The target is the ubiquitin-like domain of mouse UV excision repair protein RAD23 homolog B.

Target sequence: MQVTLKTLQQQTFKIDIDPEETVKALKEKIESEKGKDAFPVAGQKLIYAGKILSDDTALKEYKIDEKNFVVVMVTKPKA

Starting nanobody, numbered sequentially along the chain: QVQLQESGGGLVQAGGSLRLSCAASERGIHFYYMGWYRQAPGKEREFVATIDDGGGPDYADSVKGRFTISRDNAKNTVYLQMNSLKPEDTAVYYCAAYSIRHDRLYEYWGQGTQVTVSS

Folding the sequences together gives this model.
Amino acid sequence: MQVTLKTLQQQTFKIDIDPEETVKALKEKIESEKGKDAFPVAGQKLIYAGKILSDDTALKEYKIDEKNFVVVMVTKPKA
Amino acid sequence: QVQLQESGGGLVQAGGSLRLSCAASERGIHFYYMGWYRQAPGKEREFVATIDDGGGPDYADSVKGRFTISRDNAKNTVYLQMNSLKPEDTAVYYCAAYSIRHDRLYEYWGQGTQVTVSS
């Protein structure tokens, strides 16, 4: 499936991932494609339909519509 | 229940400065992010700046080097120092804050404060 991510800073990007994989696997792929400095796995929070996605849950359980955004928030000090 | 209130807007000449403030009505709520967005007449609301709970800022390219975001976590207040203002910065500036409770994201918005930059 292709997941469209959106940041609070209004940036968008797309990640291809198997819906059988976990939310944590999606976070790892985001870090790999966008960089550890901007998107460290430990600081990522993914939100769909207002709900924060749990690391160990398979993506398919959230029934993500590819036309909708998954919001990604990152919390960490930057300097 | 939670309300955000902006202040500090006004009329200023190009090259001037303004400092916006936005305070949350309740101090017991943890905001993972606070930020500023703006909307000029006839345009969509656009991102200006955000700051996370560790003080990490992010800026739109159009304001980098001119605007500085900061926050006071004890007061649940976010600030935007706007320097070297341009007529293109004219907009209603909205404060936003984001909290997480019971696996849900809660999004709060202020009513907006007008900033007008004359040429």

All structures and binding effects here are computed estimates that still need experimental confirmation.

## Variant 1

Is predicted binding to the target worse or better with Y32D+R104Y in the nanobody?

Neither; it is about unchanged. In CDR1, Y32 lies against target K45, M73 and T75, whereas the shorter aspartate reaches only T75. In CDR3, Y104 loses arginine's hydrogen bond to the target A49 backbone, keeps target G50 and adds K51. Binder H30 also gains a hydrogen bond to target K78, and binder Y33 meets target T75. Gains and losses may cancel, and the starting design remains the incumbent.

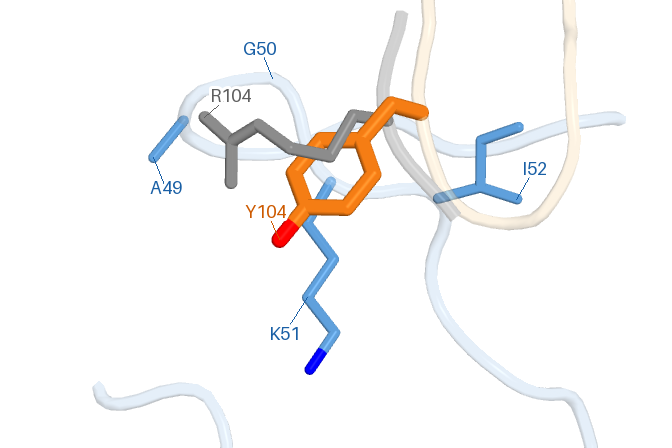
R104Y beside target A49, G50, K51 and I52, with the old side chain gray, the new one orange and target residues blue. Throughout, dashed lines are the polar contacts of just the one model drawn; the discussion ignores those that don't recur across predictions.

## Variant 2

Is there any binding benefit from Y33L+R104L?

None; the pair is a slight predicted liability. Y33, in CDR1, contacts target L8, M73 and V74 and hydrogen-bonds to the V74 backbone, while leucine keeps only L8. Binder L104 trades target A49 and G50 for K51, and binder L105 loses target M73. Thinner coverage of this hydrophobic patch may outweigh new contacts with target Q10 and K78. The incumbent stays.

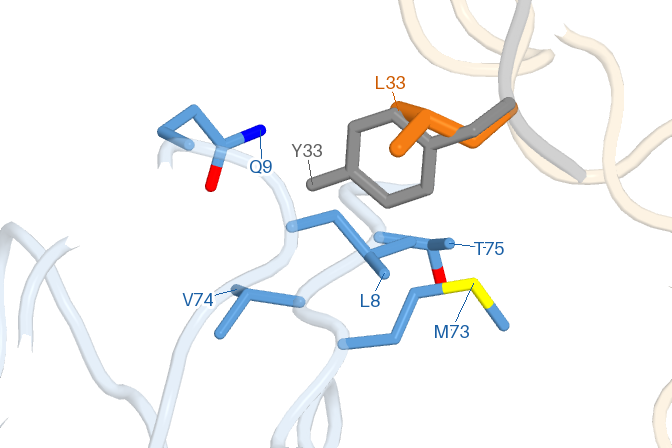
Y33L with target L8, M73 and V74.

## Variant 3

Does Y33L+Y98F give the target a stronger partner than the incumbent?

No, an equivalent one by prediction, so neither substitution is kept. Binder L33 again holds only target L8. In CDR3, F98 meets that same leucine as tyrosine does, suggesting that the hydroxyl is dispensable. A new salt bridge from binder D52 to target K76 may help offset the lost contacts.

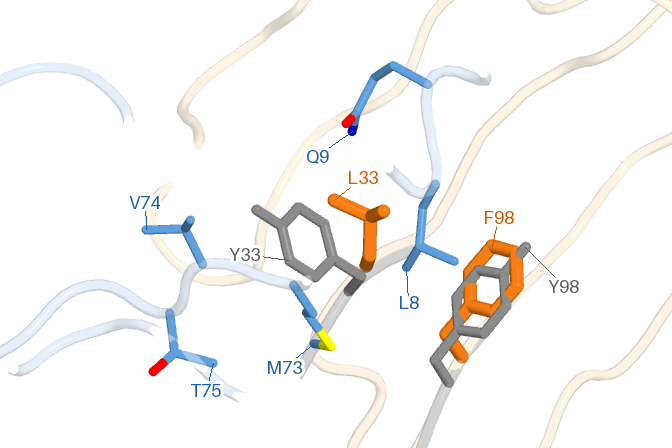
Y33L+Y98F with target L8, M73 and V74.

## Variant 4

Is binding to the target enhanced by the Y98H+R101L variant?

No, predicted binding is essentially unaltered. Histidine still offers a ring to target L8, and binder position 101, in CDR3, has no stable contact as arginine or leucine. Binder D52 gains a salt bridge to target K76, while CDR1 loses packing against target K45 and V74. The incumbent stands.

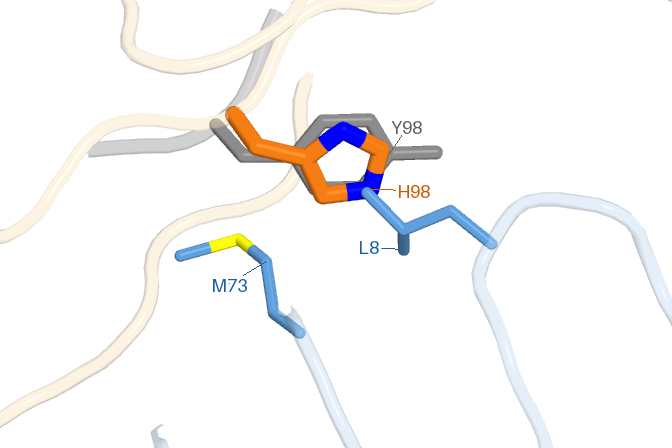
Y98H near target L8 and M73.

## Variant 5

Is binding worse or better with Y32I alone?

Neither, in the prediction. Isoleucine keeps the nonpolar contact with target M73 but gives up K45 and T75, so the large ring appears unnecessary here. Binder D58 also leaves target Q9 for a salt bridge with target K76. The incumbent is unchanged.

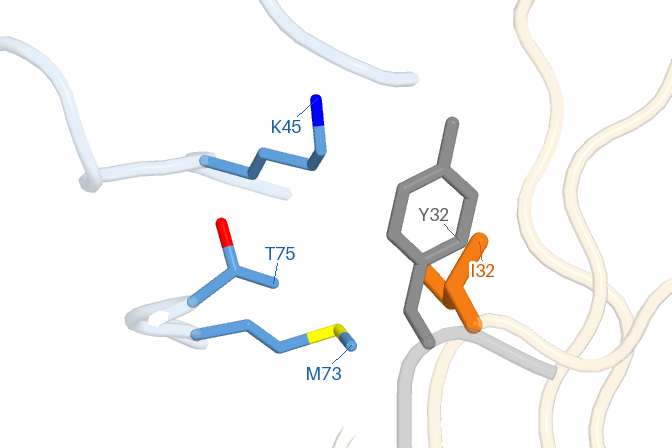
Y32I with target K45, M73 and T75.

## Variant 6

Does any binding benefit come from Y33K+G56Y?

No benefit and no harm are predicted. Binder K33 keeps target L8 and the hydrogen bond to the V74 backbone, as suits a long chain with a polar tip, but loses packing against M73 and V74. In CDR2, Y56 rests against and hydrogen-bonds to target K76, which glycine only grazes. Even with further hydrogen bonds to target T75 and K78, the variant does not displace the incumbent.

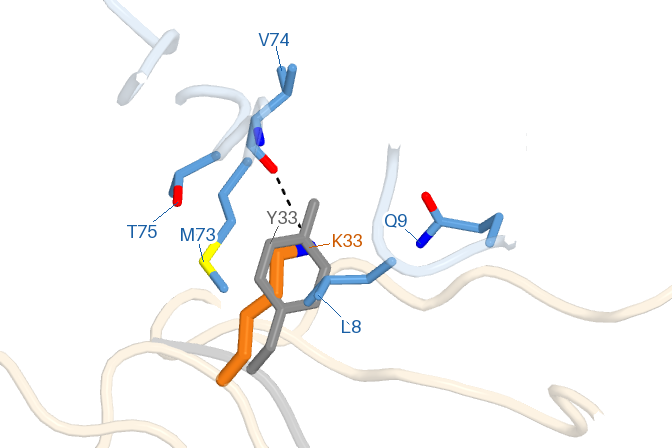
Y33K with target L8, M73 and V74.

## Variant 7

Would Y32I+G54D make a stronger partner than the incumbent?

No, the modelled partner is equivalent. Binder I32 again contacts only target M73. In CDR2, D54 forms a salt bridge with target K78 where glycine has no lasting contact. Since Y32I alone is neutral, the bridge seems to add little, perhaps because water competes for both charges. The incumbent stays.

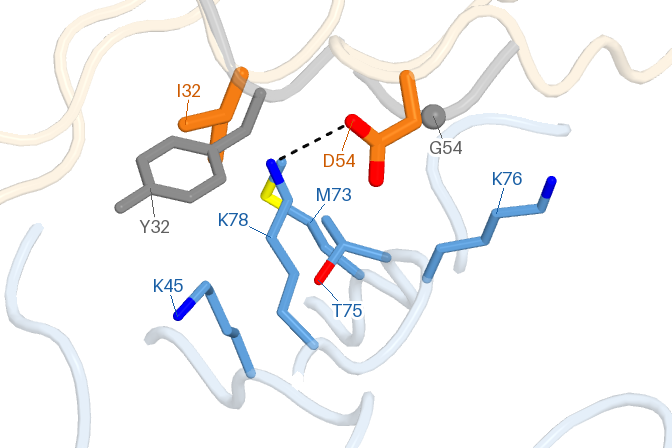
Y32I+G54D with target K45, M73, T75 and K78.

## Variant 8

Is binding enhanced by the Y33V+R104Y variant?

Yes, predicted binding is slightly enhanced. Binder V33 gives up target V74 and its hydrogen bond but, unlike leucine, retains both L8 and M73. Binder Y104 exchanges the bond to target A49 for a ring lying along G50 and K51. The compact valine may fit the hydrophobic patch well, though neither substitution can be credited alone. Both pass into the new incumbent.

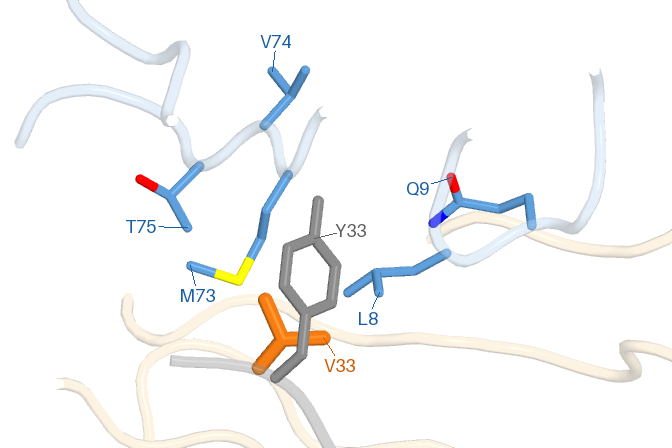
Y33V with target L8, M73 and V74.

## Variant 9

Is binding worse or better with Y98R+Y104S?

Far worse, by prediction. The incumbent's Y98 covers target L8, and its Y104 covers target G50 and K51. With both replaced, the nanobody cannot be placed reliably, so new contacts cannot be read. A charge beside leucine and the loss of a broad ring are both plausible costs. Neither substitution is kept.

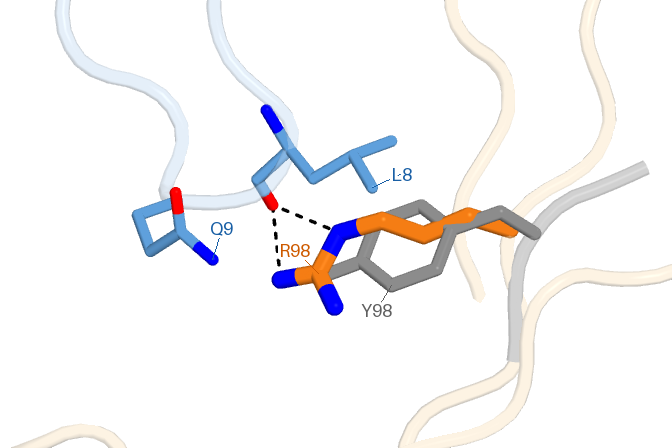
Y98R near target L8 and Q9, with the old binder laid onto the new pose.

## Variant 10

Is there any binding benefit from Y32I+R101E?

Yes, a slight predicted benefit. Binder I32 keeps target M73 while dropping K45 and T75, and binder Y98 now reaches that methionine too. Binder position 101 still makes no stable contact, but reversing its charge may suit the lysine-rich site. Y32I is neutral in the starting design, which hints at R101E without isolating it in this background. The variant becomes the incumbent.

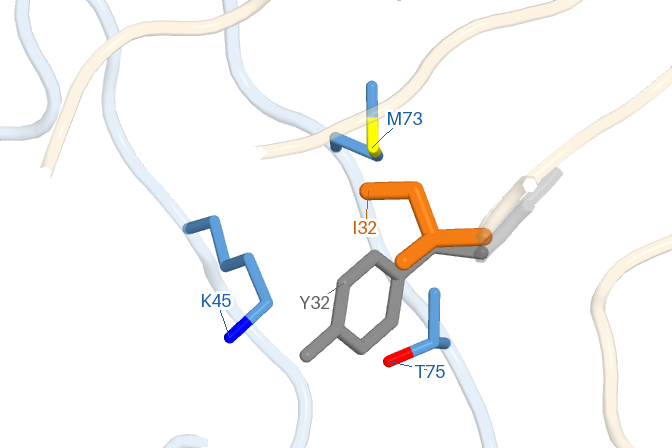
Y32I beside target K45, M73 and T75.

## Variant 11

Does V33Y+D53E give the target a stronger partner than the incumbent?

No, a slightly weaker one is predicted. The restored tyrosine adds target V74 and T75 and the V74 backbone hydrogen bond. In CDR2, E53 turns a marginal contact with target K78 into a salt bridge. However, binder D52 loses target T75 and binder Y98 loses target M73, so the larger side chains may unsettle their neighbours. The incumbent holds.

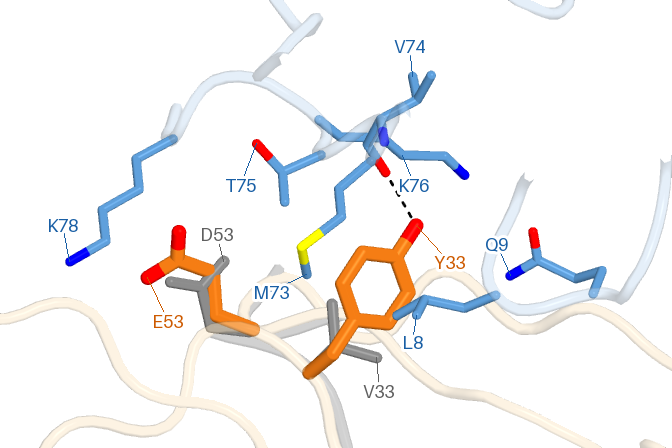
V33Y+D53E with target L8, M73, V74, T75 and K78.

## Variant 12

Is binding enhanced by the D58Q+Y104Q variant?

No, computed binding is diminished. Binder position 58, in CDR2, meets target Q9 with either side chain. Binder Q104, however, only brushes target A49, G50 and K51, where tyrosine sits against the latter two. Losing the ring is the likelier cause, although D58Q may contribute. New contacts with target K76 and K78 do not compensate, and the incumbent stays.

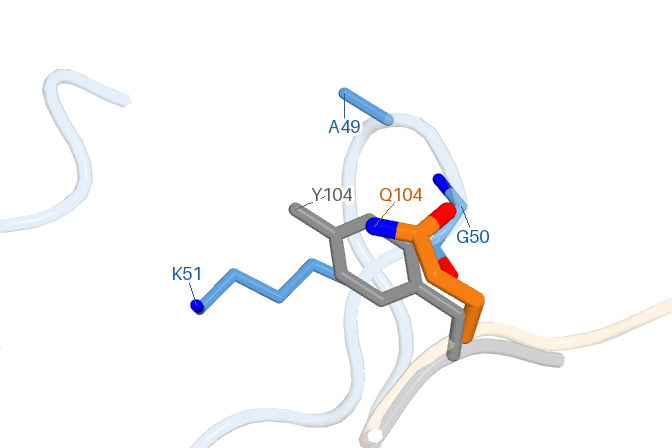
Y104Q with target A49, G50 and K51.

## Variant 13

Is binding worse or better with G54Y+E107Q?

Better, in the prediction. Binder G54 hardly reaches target K78, whereas tyrosine spreads across target T75, K76 and P77. Proline and the nonpolar stem of lysine offer good surfaces for an aromatic ring. Binder position 107, in CDR3, has no stable contact before or after, so the new packing is the probable explanation, though it is not tested alone. Both substitutions join the incumbent.

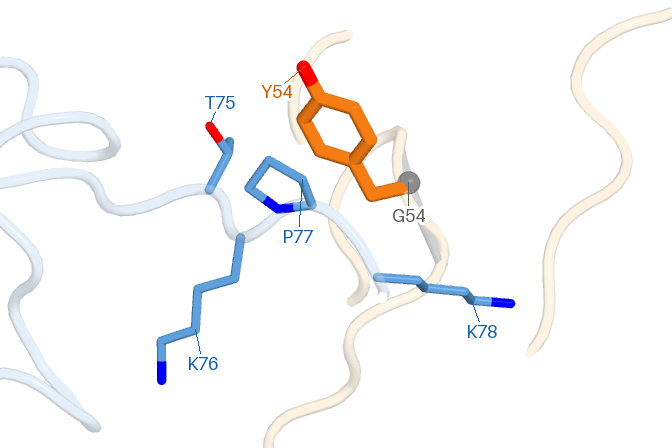
G54Y with target T75, K76, P77 and K78.

## Variant 14

Is there any binding benefit from D53E alone?

Yes, a predicted benefit, and the substitution is kept. Both aspartate and glutamate only graze target T75, so the contacts do not explain the gain. Paired with V33Y in an earlier background, the same substitution is part of a slightly poorer variant, a reminder that a pair's result need not hold for each member.

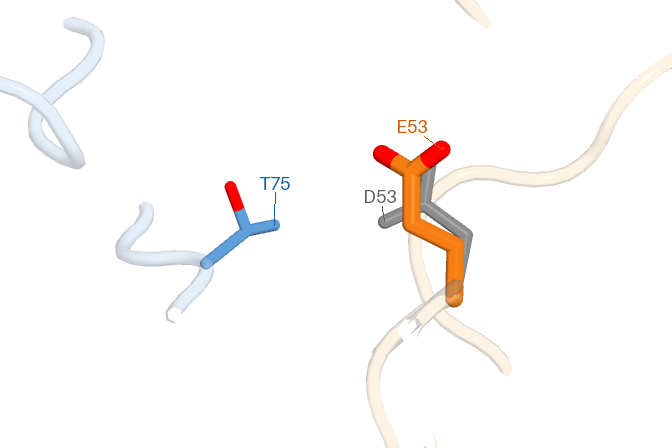
D53E beside target T75.

## What the target wants

The best design carries Y32I+Y33V+D53E+G54Y+R101E+R104Y+E107Q. It is predicted to bind far better than the start, with a confidently modelled interface.

Final sequence: QVQLQESGGGLVQAGGSLRLSCAASERGIHFIVMGWYRQAPGKEREFVATIDEYGGPDYADSVKGRFTISRDNAKNTVYLQMNSLKPEDTAVYYCAAYSIEHDYLYQYWGQGTQVTVSS

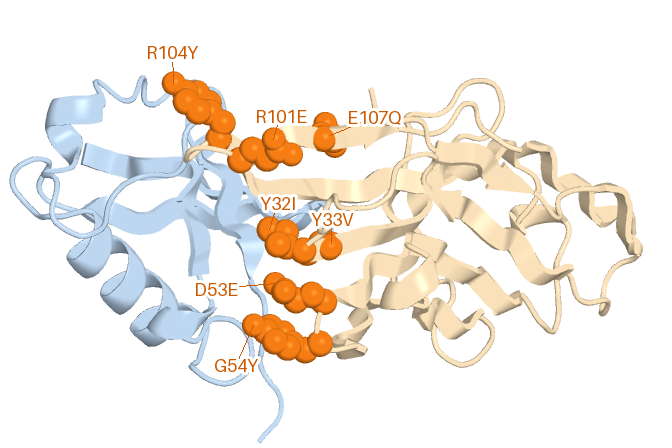
The final complex, with the target pale blue, the binder pale orange and side chains that differ from the start as orange spheres.

The predictions favor nonpolar cover for target L8, I47 and M73, supplied by binder I32, a compact V33, a ring at 98 and L105. On either side they favor aromatic residues, with binder Y54 along target T75 to P77 and binder Y104 against target G50 and K51. Binder position 32 is tolerant, and glutamate is preferred to aspartate at 53 in the final setting.

Positions never varied carry much of the remaining interface. Binder Y37, R45, F47 and T50 hydrogen-bond to the target's L8 to Q10 stretch, and binder D52 to the target K76 backbone. Binder I100 lies against target K45 and I52, while the backbones of binder D103 and L105 pair with target I52 and G50.

The predictions disfavor arginine at binder 98 combined with serine at 104 most strongly. They also caution against glutamine or leucine at 104 and a return to tyrosine at 33, though each is seen only in a pair. Extra salt bridges to target K76 or K78 bring no dependable predicted gain, so they are a poor trade for well-fitted packing.